The target is the phosphatase NudJ from Pseudomonadota.

Target sequence: MSVSENGALKRPALAALAVTVHDGQVLLVRRRNDPDRGIWGYPGGHVEGGETVAAAAVRELHEETGVSAEAVGTLGGLDLIGDHADGSVKHHYYLVAVECRYRAGTPIADDDADQAAWVPVADVLDQKIALSDYVDDLLRQVIER

Starting minibinder sequence: MRRRRRRLSYASRREARSLAPLLSPFARRFARDEEGREDFAELLDALRQGKGVRVRYAWVVYQ

Co-folded model of the target and the binder:
């Protein structure tokens, strides 16, 4: 039995997301495909073997948006666990929110999204965009420093 | 710096659907292989529908 296989031993899969606030705007991507077409979210993805969480956040940000940034800290994390009907673990994910500082580039969406853009922080906080409460909480942590 | 903690509980239908926008950017990027992508897609679909969802979550925000 391989201990590296996701799901076989219920080891968490690790991902990172990037929260980048610059000039009163936050860098988000909008999904291209159903069922989430038109939904904005933070860039992010899988932490690869041998890669730090900070490096993963920066790499995913660049891959999805073309923007270069540097990681400056960890904002928090999310445990996400899905169970089978019998109570055993089926899915197990841990997602780390990384604060990033903008360095260069103009957002251009990759093939997963139809937009990558600087979105005014006020629009996110006023819920003018379909986002979860967790997006707001992370954003407030950055801007209220 | 004090960590804010929340105890794990099964998400309500509303909570499950509210998690989907946070996670949808990761649909193709969260897992490193096809088995993992299928697992994540199934989880994401369950969250979106809110039906029959047995998902627990907790998040910690550092200050």
């Amino acid at each position: 039995m391989s201990v590296s296989e996701n799901g076989a031993l219920k080891r968490p899969a690790l991902a990172a997301l990037a929260v980048t606030v610059h000039d009163g705007q936050v860098l988000l991507v909008r999904r291209r495909n159903d069922p989430d077409r038109g939904i904005w979210g933070y860039p992010g993805g899988h932490v690869e073997g041998g890669e730090t969480v900070a490096a993963a956040a920066v790499r995913e940000l660049h891959e999805e948006t073309g923007v270069s940034a540097e990681a400056v800290g960890t904002l928090g994390g999310l445990d996400l666990i899905g169970d089978h009907a019998d109570g055993s673990v089926k899915h197990h994910y841990y997602l780390v929110a990384v604060e990033c500082r903008y360095r260069a580039g103009t957002p251009i969406a990759d093939d997963d999204a139809d937009q990558a853009a600087w979105v005014p922080v006020a629009d996110v906080l006023d819920q003018k965009i379909a986002l979860s409460d967790y997006v707001d909480d992370l954003l407030r942590q950055v801007i209220e420093r | 710096m004090r960590r804010r903690r929340r105890r794990l509980s099964y998400a309500s239908r509303r909570e499950a659907r509210s998690l989907a926008p946070l996670l949808s950017p990761f649909a193709r990027r969260f897992a490193r292989d096809e088995e993992g992508r299928e697992d994540f897609a199934e989880l994401l679909d369950a969250l979106r529908q809110g039906k029959g969802v047995r998902v627990r979550y907790a998040w910690v925000v550092y200050q």

All structures and effects on binding described here are computed predictions, not laboratory measurements.

In the first trial, the Leu19Asp+Arg32Val variant, predicted affinity falls sharply relative to the starting design, which serves as the baseline. Binder Leu19 grazes target Leu78, Leu80 and Tyr134, while binder Arg32 rests on target His46. The variant cannot be placed reliably, so its contacts are unknown, but a carboxylate beside that hydrophobic patch is a plausible liability.

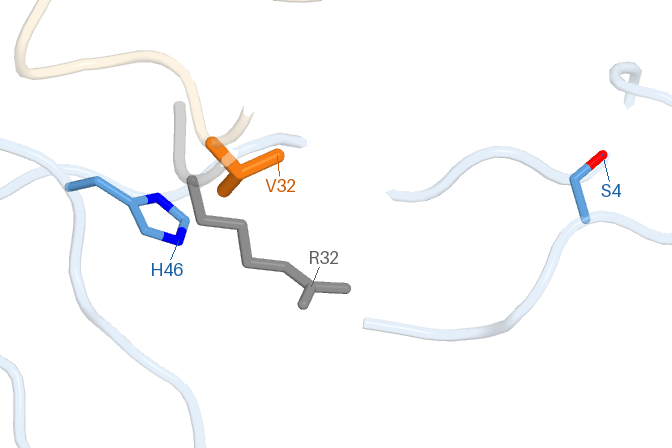
Arg32Val near target Ser4 and His46, with the old side chain gray, the new one orange and target residues blue. Throughout, dashed lines are the polar contacts of just the one model drawn; the text goes by what most predictions agree on, which may be fewer bonds.

The predicted effect of Leu19Ala+Tyr57Gln on binding, judged against the baseline, is a reduction. Binder Tyr57, on the strand, lies against target Leu78 and Tyr134, which binder Leu19 approaches from the first helix. No dependable pose emerges, though both edits withdraw nonpolar surface from the same patch.

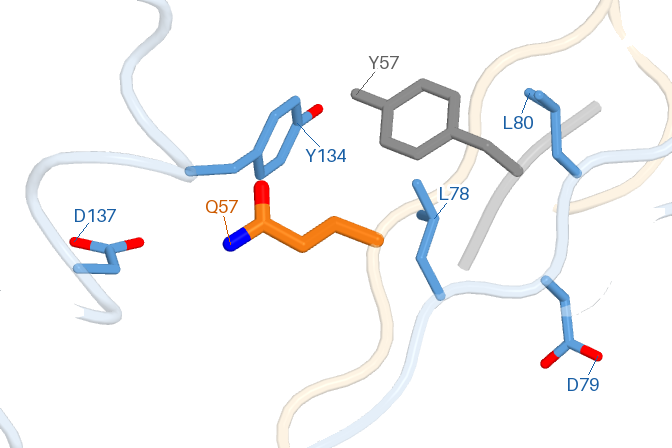
Tyr57Gln, overlaid on the earlier pose, near target Leu78, Leu80 and Tyr134.

The thing to know about Phe26His+Phe30Ile+Val55Trp+Tyr57Ala is that it greatly weakens the modelled interaction. In the loop after the binder's first helix, Phe26 contacts target Leu17, Gly44, Gly45 and Leu95, and Phe30 contacts target Ala13, Ala15 and Tyr93. Replacing both rings along with binder Tyr57 probably sacrifices too much packing, although the variant's placement is uncertain.

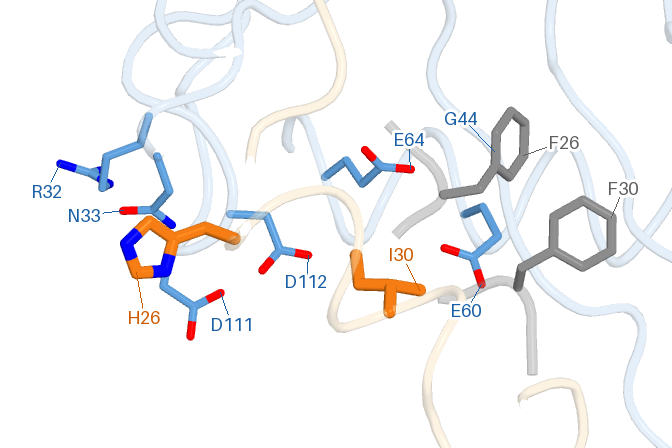
Phe26His+Phe30Ile, overlaid on the earlier pose, with target Gly44, Glu60, Glu64 and Asp112.

The binder bearing Phe26Tyr+Arg32Ala is predicted to outperform the baseline. Binder Tyr26 stays against target Leu17 and Gly44 and adds a hydrogen bond to the backbone of target Tyr42, while Ala32 still touches target His46. A ring that can also satisfy a backbone polar group is the likely benefit, though neither edit is tested alone. Both are carried forward.

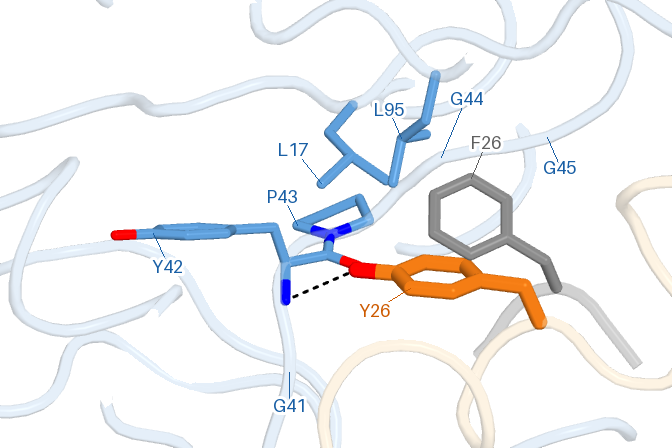
Phe26Tyr among target Leu17, Tyr42 and Gly44.

With Leu8Trp+Tyr26Glu+Arg48Met+Tyr62Phe on the binder, computed affinity drops far below the baseline. Glu26 substitutes a charge for the ring beside target Leu17, and Met48, in the binder's second helix, cannot reproduce arginine's salt bridge to target Asp36. Either could matter, but there is no trustworthy pose to help separate the four edits.

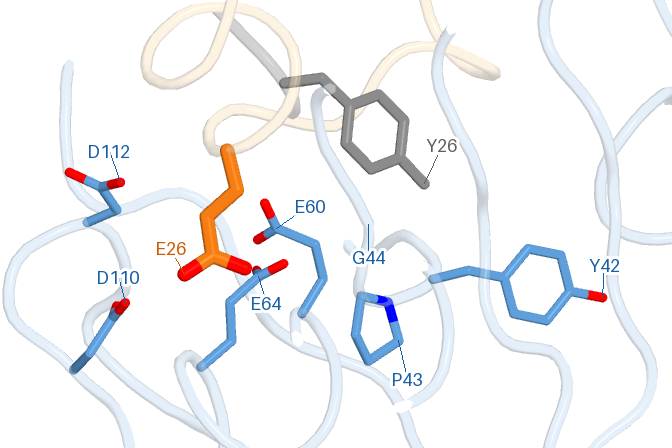
Tyr26Glu, overlaid on the earlier pose, with target Tyr42, Gly44 and Glu64.

For the Pro21Arg+Val60Pro variant, predicted affinity rises greatly. In the binder's first helix, Pro21 only skims target Ile39 and Ser132, whereas Arg21 forms a salt bridge to target Asp133 and a backbone hydrogen bond to Ser132. Binder Pro60, which has no amide hydrogen, gives up valine's backbone pairing with target Gly77 and rests on Gln141. The pose shifts, with binder Ala58 now pairing with that glycine, so the gain may reflect both the new charge pair and the reseating. This variant becomes the baseline.

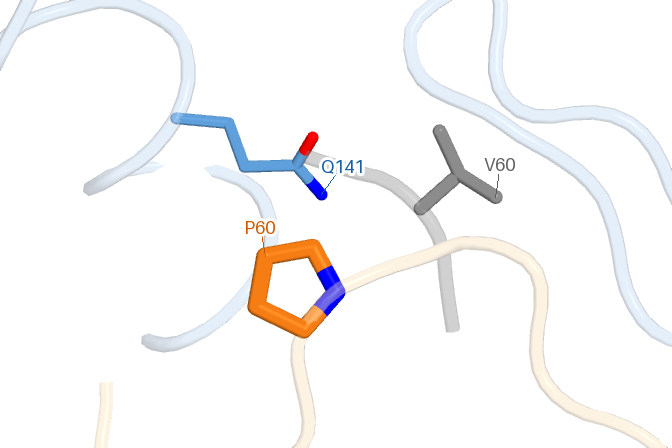
Val60Pro beside target Gln141, with the old binder overlaid on the new pose.

The modelled effect of Ser18Arg+Tyr57Trp+Ala58Leu+Tyr62Ser on binding is an improvement. Binder Arg18 replaces a hydrogen bond to target Asp133 with a salt bridge, joining binder Arg21 one helical turn away. Trp57 keeps the contacts with target Leu78 and Tyr134, Leu58 reaches target Tyr94, and Ser62 trades ring packing for another hydrogen bond to target Asp137. The credit cannot be divided, and all four edits are kept.

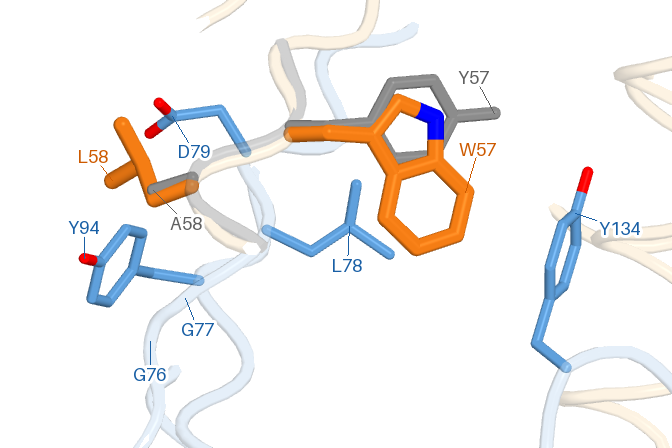
Ala58Leu+Tyr57Trp with target Gly77, Leu78, Tyr94 and Tyr134.

Tyr10Met+Phe30Tyr+Phe40Arg+Leu58Arg is expected to weaken the interaction severely. In the baseline, binder Phe30 nestles against target Ala15, Leu17 and Leu95, Phe40 against target Tyr93, and Leu58 against target Tyr94. The variant has no reliable placement, but polar or charged groups presumably suit these surfaces poorly. Methionine also lacks a hydroxyl to maintain binder Tyr10's hydrogen bond to target Asp83.

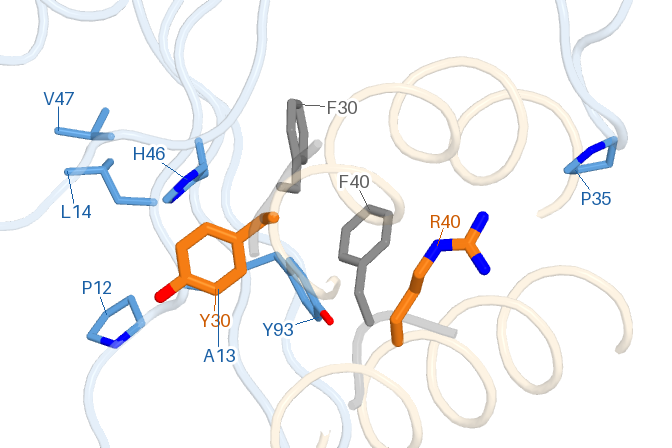
Phe30Tyr+Phe40Arg with target Ala13, His46 and Tyr93.

The binder bearing Ser9Arg+Glu42Asp performs about like the baseline in the prediction and is not adopted. Binder position 9 makes no lasting contact with either side chain. In the second helix, the shorter Asp42 loses glutamate's salt bridge to target Lys90 and only brushes His91, suggesting that this ion pair contributes little.

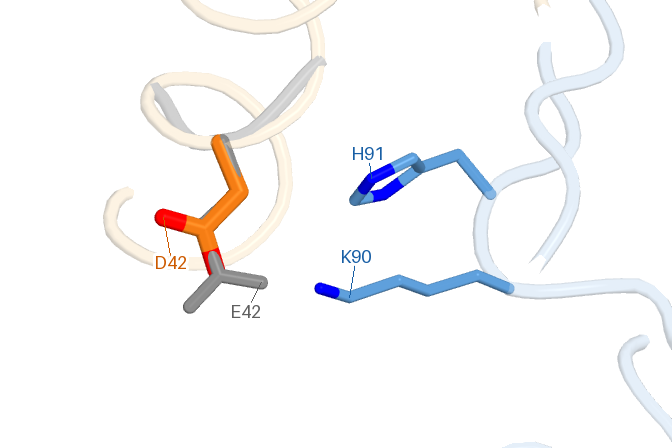
Glu42Asp beside target Lys90 and His91.

With Arg18Ser+Tyr26Phe+Ala32Arg+Leu58Ala on the binder, predicted affinity decreases. These reversions remove the salt bridge from binder position 18 to target Asp133, the hydrogen bond to target Tyr42 and the packing against target Tyr94. The result supports the value of those contacts as a group.

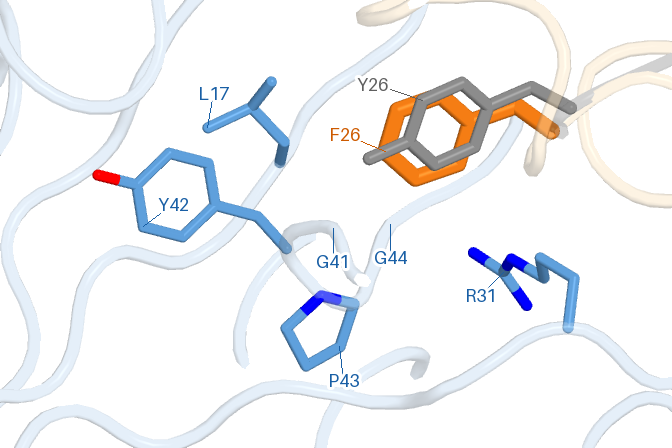
Tyr26Phe among target Leu17, Tyr42 and Gly44.

For the Tyr26Trp+Glu42Gln variant, computed affinity falls. Binder Trp26 still bonds to the backbone of target Tyr42 and adds packing against Tyr42 and Pro43, while Gln42 loses the bridge to target Lys90. Losing that bridge is tolerated with Asp42, so suspicion falls on the bulkier indole, although its contacts show no obvious defect.

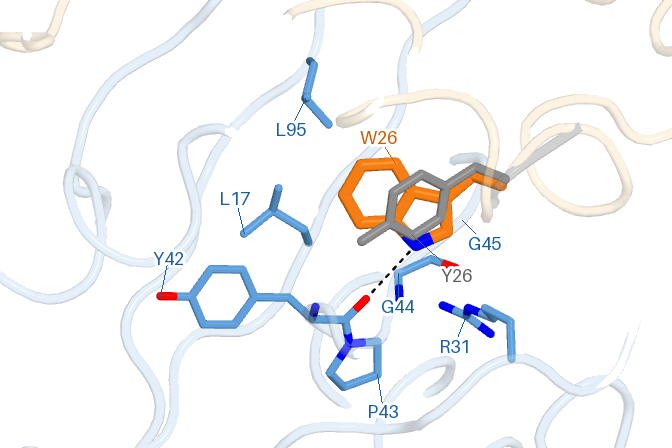
Tyr26Trp among target Leu17, Tyr42, Pro43 and Gly44.

The predicted effect of Tyr10Glu+Leu19Ala+Ser24Asp+Leu43Tyr on binding is a reduction. Binder Tyr43 extends leucine's contacts to target Leu80, Ile81 and Gly82, including a hydrogen bond to the Ile81 backbone. However, Ala19 loses contact with target Tyr134, and Glu10 and Asp24 forfeit hydrogen bonds to target Asp83 and Asp36, respectively. These losses, perhaps with repulsion between acids, appear to outweigh the gain.

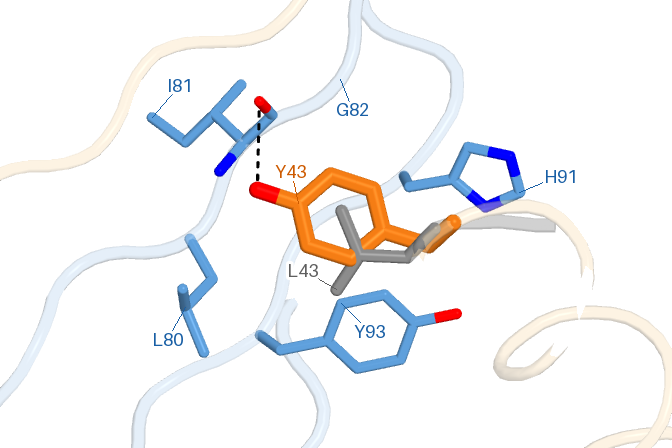
Leu43Tyr with target Leu80, Ile81, His91 and Tyr93.

What Arg18Gln+Arg21His+Tyr26Phe+Leu43Glu does is weaken the modelled interaction greatly. The binder loses both arginines that pair with target Asp133, along with the Tyr26 hydroxyl, and an acid replaces the leucine lying on target His91 and Tyr93. The new pose is unresolved, and the damage may well be cumulative.

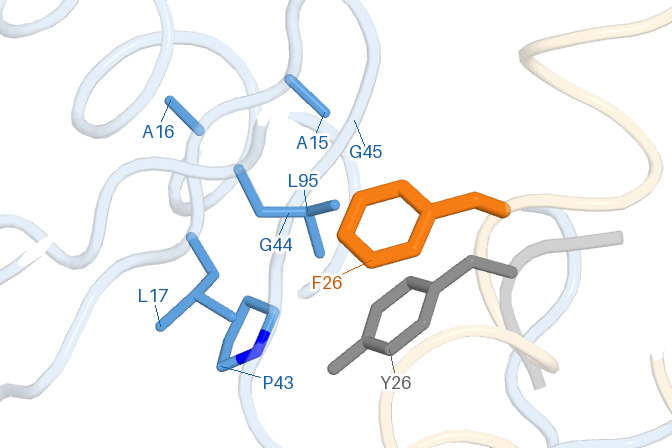
Tyr26Phe with target Ala15, Leu17, Gly44 and Leu95.

The binder bearing Arg18Glu+Phe30Leu is predicted to underperform the baseline. Binder Glu18 hydrogen-bonds to target Tyr134 but cannot form a salt bridge with Asp133. Binder Leu30 retains only target Gly45, losing Ala15, Leu17 and Leu95. Hydrophobicity without the ring's reach may be insufficient here, though the charge reversal could also explain the result.

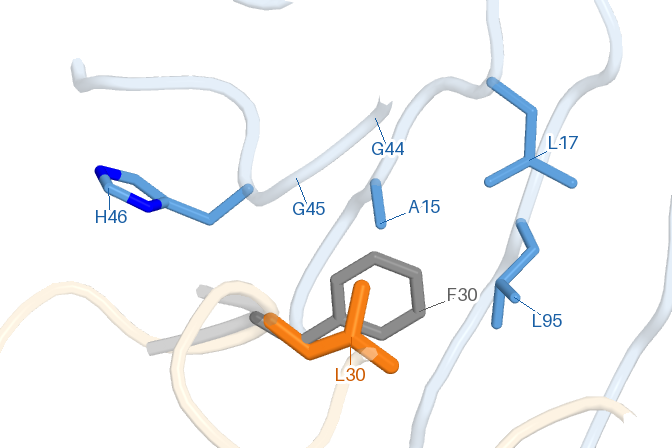
Phe30Leu among target Ala15, Leu17, Gly45 and Leu95.

With Ala20Leu+Leu22Phe+Glu42Asp+Trp57Phe on the binder, predicted affinity increases. In the first helix, Leu22 touches only target Tyr134, whereas Phe22 also reaches target Leu17, Leu78, Leu95 and Asp133. Binder Leu20 makes no stable contact, Asp42 again loses the bridge to target Lys90, and Phe57 keeps tryptophan's partners. Fuller occupation of the hydrophobic site by Phe22 is the likeliest explanation, though it is not isolated. All four edits enter the baseline.

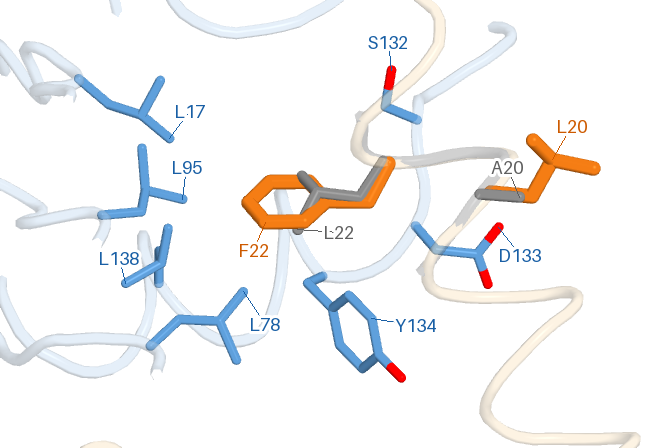
Leu22Phe+Ala20Leu with target Leu17, Leu78, Leu95 and Tyr134.

For the Tyr26Arg+Asp33Gly+Glu35Tyr+Leu58Tyr variant, modelled affinity falls steeply. Binder Arg26 forms a salt bridge with target Glu64 but abandons Leu17, Gly44 and Tyr42. Binder positions 33 and 35 hardly engage the target, and Tyr58 holds on to target Gly77 and Tyr94 while adding a hydrogen bond to Asp79. The vacated aromatic site is therefore the leading suspect.

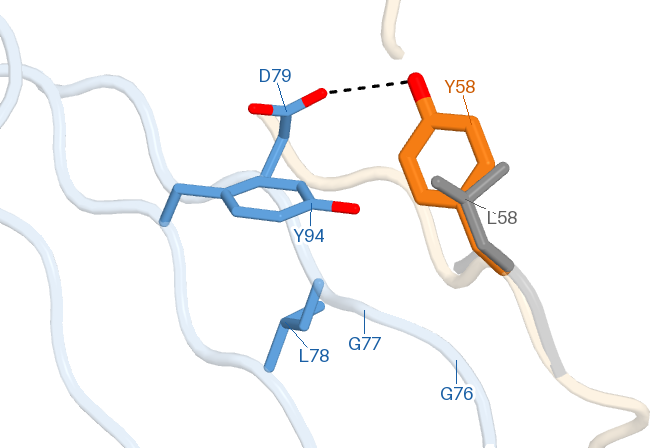
Leu58Tyr with target Gly77, Asp79 and Tyr94.

The computed effect of Leu8Ile+Leu23Met+Pro25Leu+Arg56Ile on binding is a reduction. Binder positions 8, 23 and 56 keep their respective target partners, Ile81, Leu80 and Asp79. Binder Leu25 leaves target Arg31 and gains Ile39 and Ser132, while binder Leu58 slips off target Tyr94. The contacts offer no clear cause, though proline may help hold the loop in shape.

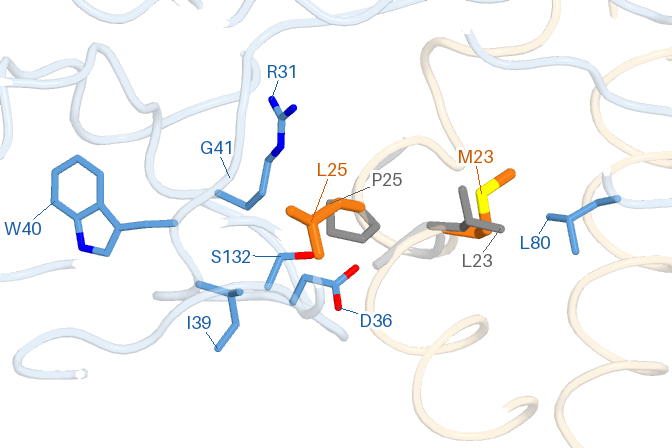
Pro25Leu+Leu23Met with target Arg31, Asp36, Ile39 and Leu80.

Arg2Ala+Ser9Arg+Ser12Thr+Ala41Glu leaves the predicted interaction essentially alone, and the baseline stands. Binder Ala2 loses arginine's salt bridge to target Glu144 but also escapes the like charge of target Arg140, changes that may offset each other. The other three positions have no persistent contact before or after.

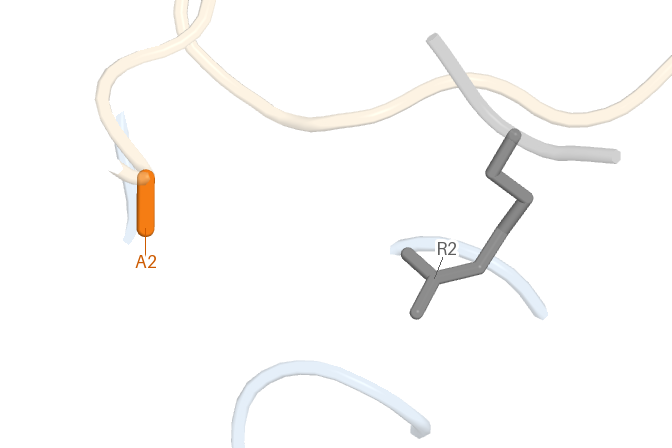
Arg2Ala, with the old binder overlaid on the new pose and no target residue near enough to draw.

The binder bearing Arg29Glu+Ala31Asn is expected to underperform the baseline. Binder Arg29 projects from the loop to form salt bridges with target Glu60, Glu64, Asp110 and Asp112. Glu29 keeps the backbone pairing with target His46 and gains a bridge to target Arg31, but sits close to Glu64 and Asp112. Repulsion in this acidic cluster probably dominates, although binder Asn31 also loses alanine's backbone hydrogen bond to target His46.

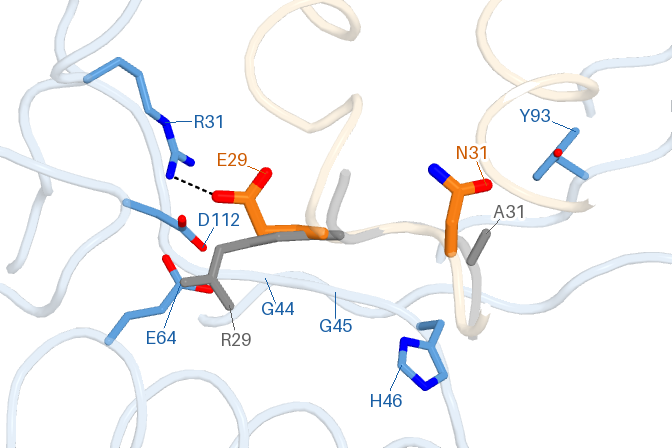
Arg29Glu+Ala31Asn with target Arg31, His46, Glu64 and Asp112.

The best design overall is the baseline established by Ala20Leu+Leu22Phe+Glu42Asp+Trp57Phe, and it is predicted to bind far better than the start. Relative to the starting sequence, it carries Ser18Arg+Ala20Leu+Pro21Arg+Leu22Phe+Phe26Tyr+Arg32Ala+Glu42Asp+Tyr57Phe+Ala58Leu+Val60Pro+Tyr62Ser.

Final sequence: MRRRRRRLSYASRREARRLLRFLSPYARRFAADEEGREDFADLLDALRQGKGVRVRFLWPVSQ

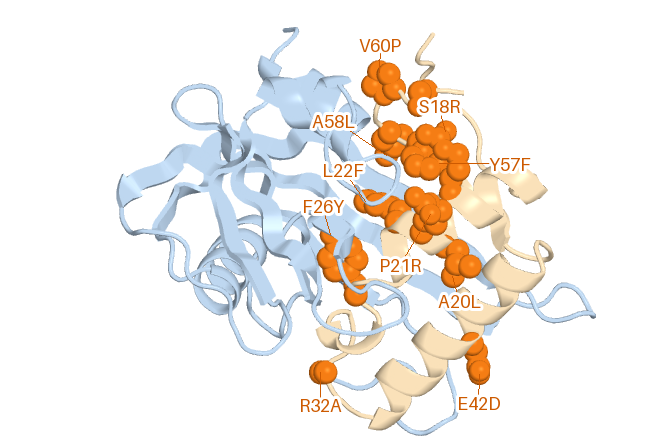
The whole final complex, with the target pale blue, the binder pale orange and side chains that differ from the start as orange spheres.

Against this target, the predictions favor aromatic binder residues on the hydrophobic surface around target Leu17, Leu78, Leu95 and Tyr134: phenylalanine at positions 22 and 30, a ring at 57, and tyrosine at 26, where it can also bond to the backbone of target Tyr42. Binder Leu19, Phe40, Leu43 and Leu58 extend the packing. The predictions also favor arginine opposite target acids, at binder positions 18 and 21 for Asp133 and at 29 for the cluster around Glu64 and Asp112. The binder's strand and adjoining loop pair with the backbone of target Gly77, Asp79 and Ile81, in the arrangement that accompanies binder Arg21 and Pro60.

Binder positions 2, 9, 12, 41 and 42 appear tolerant. Because the edits come in groups, the cautions are inferences, but the predictions disfavor charge or extra bulk at binder position 26, loss of the rings at 30 and 57, smaller or charged replacements for the packing leucines, and acids facing the target's own acids.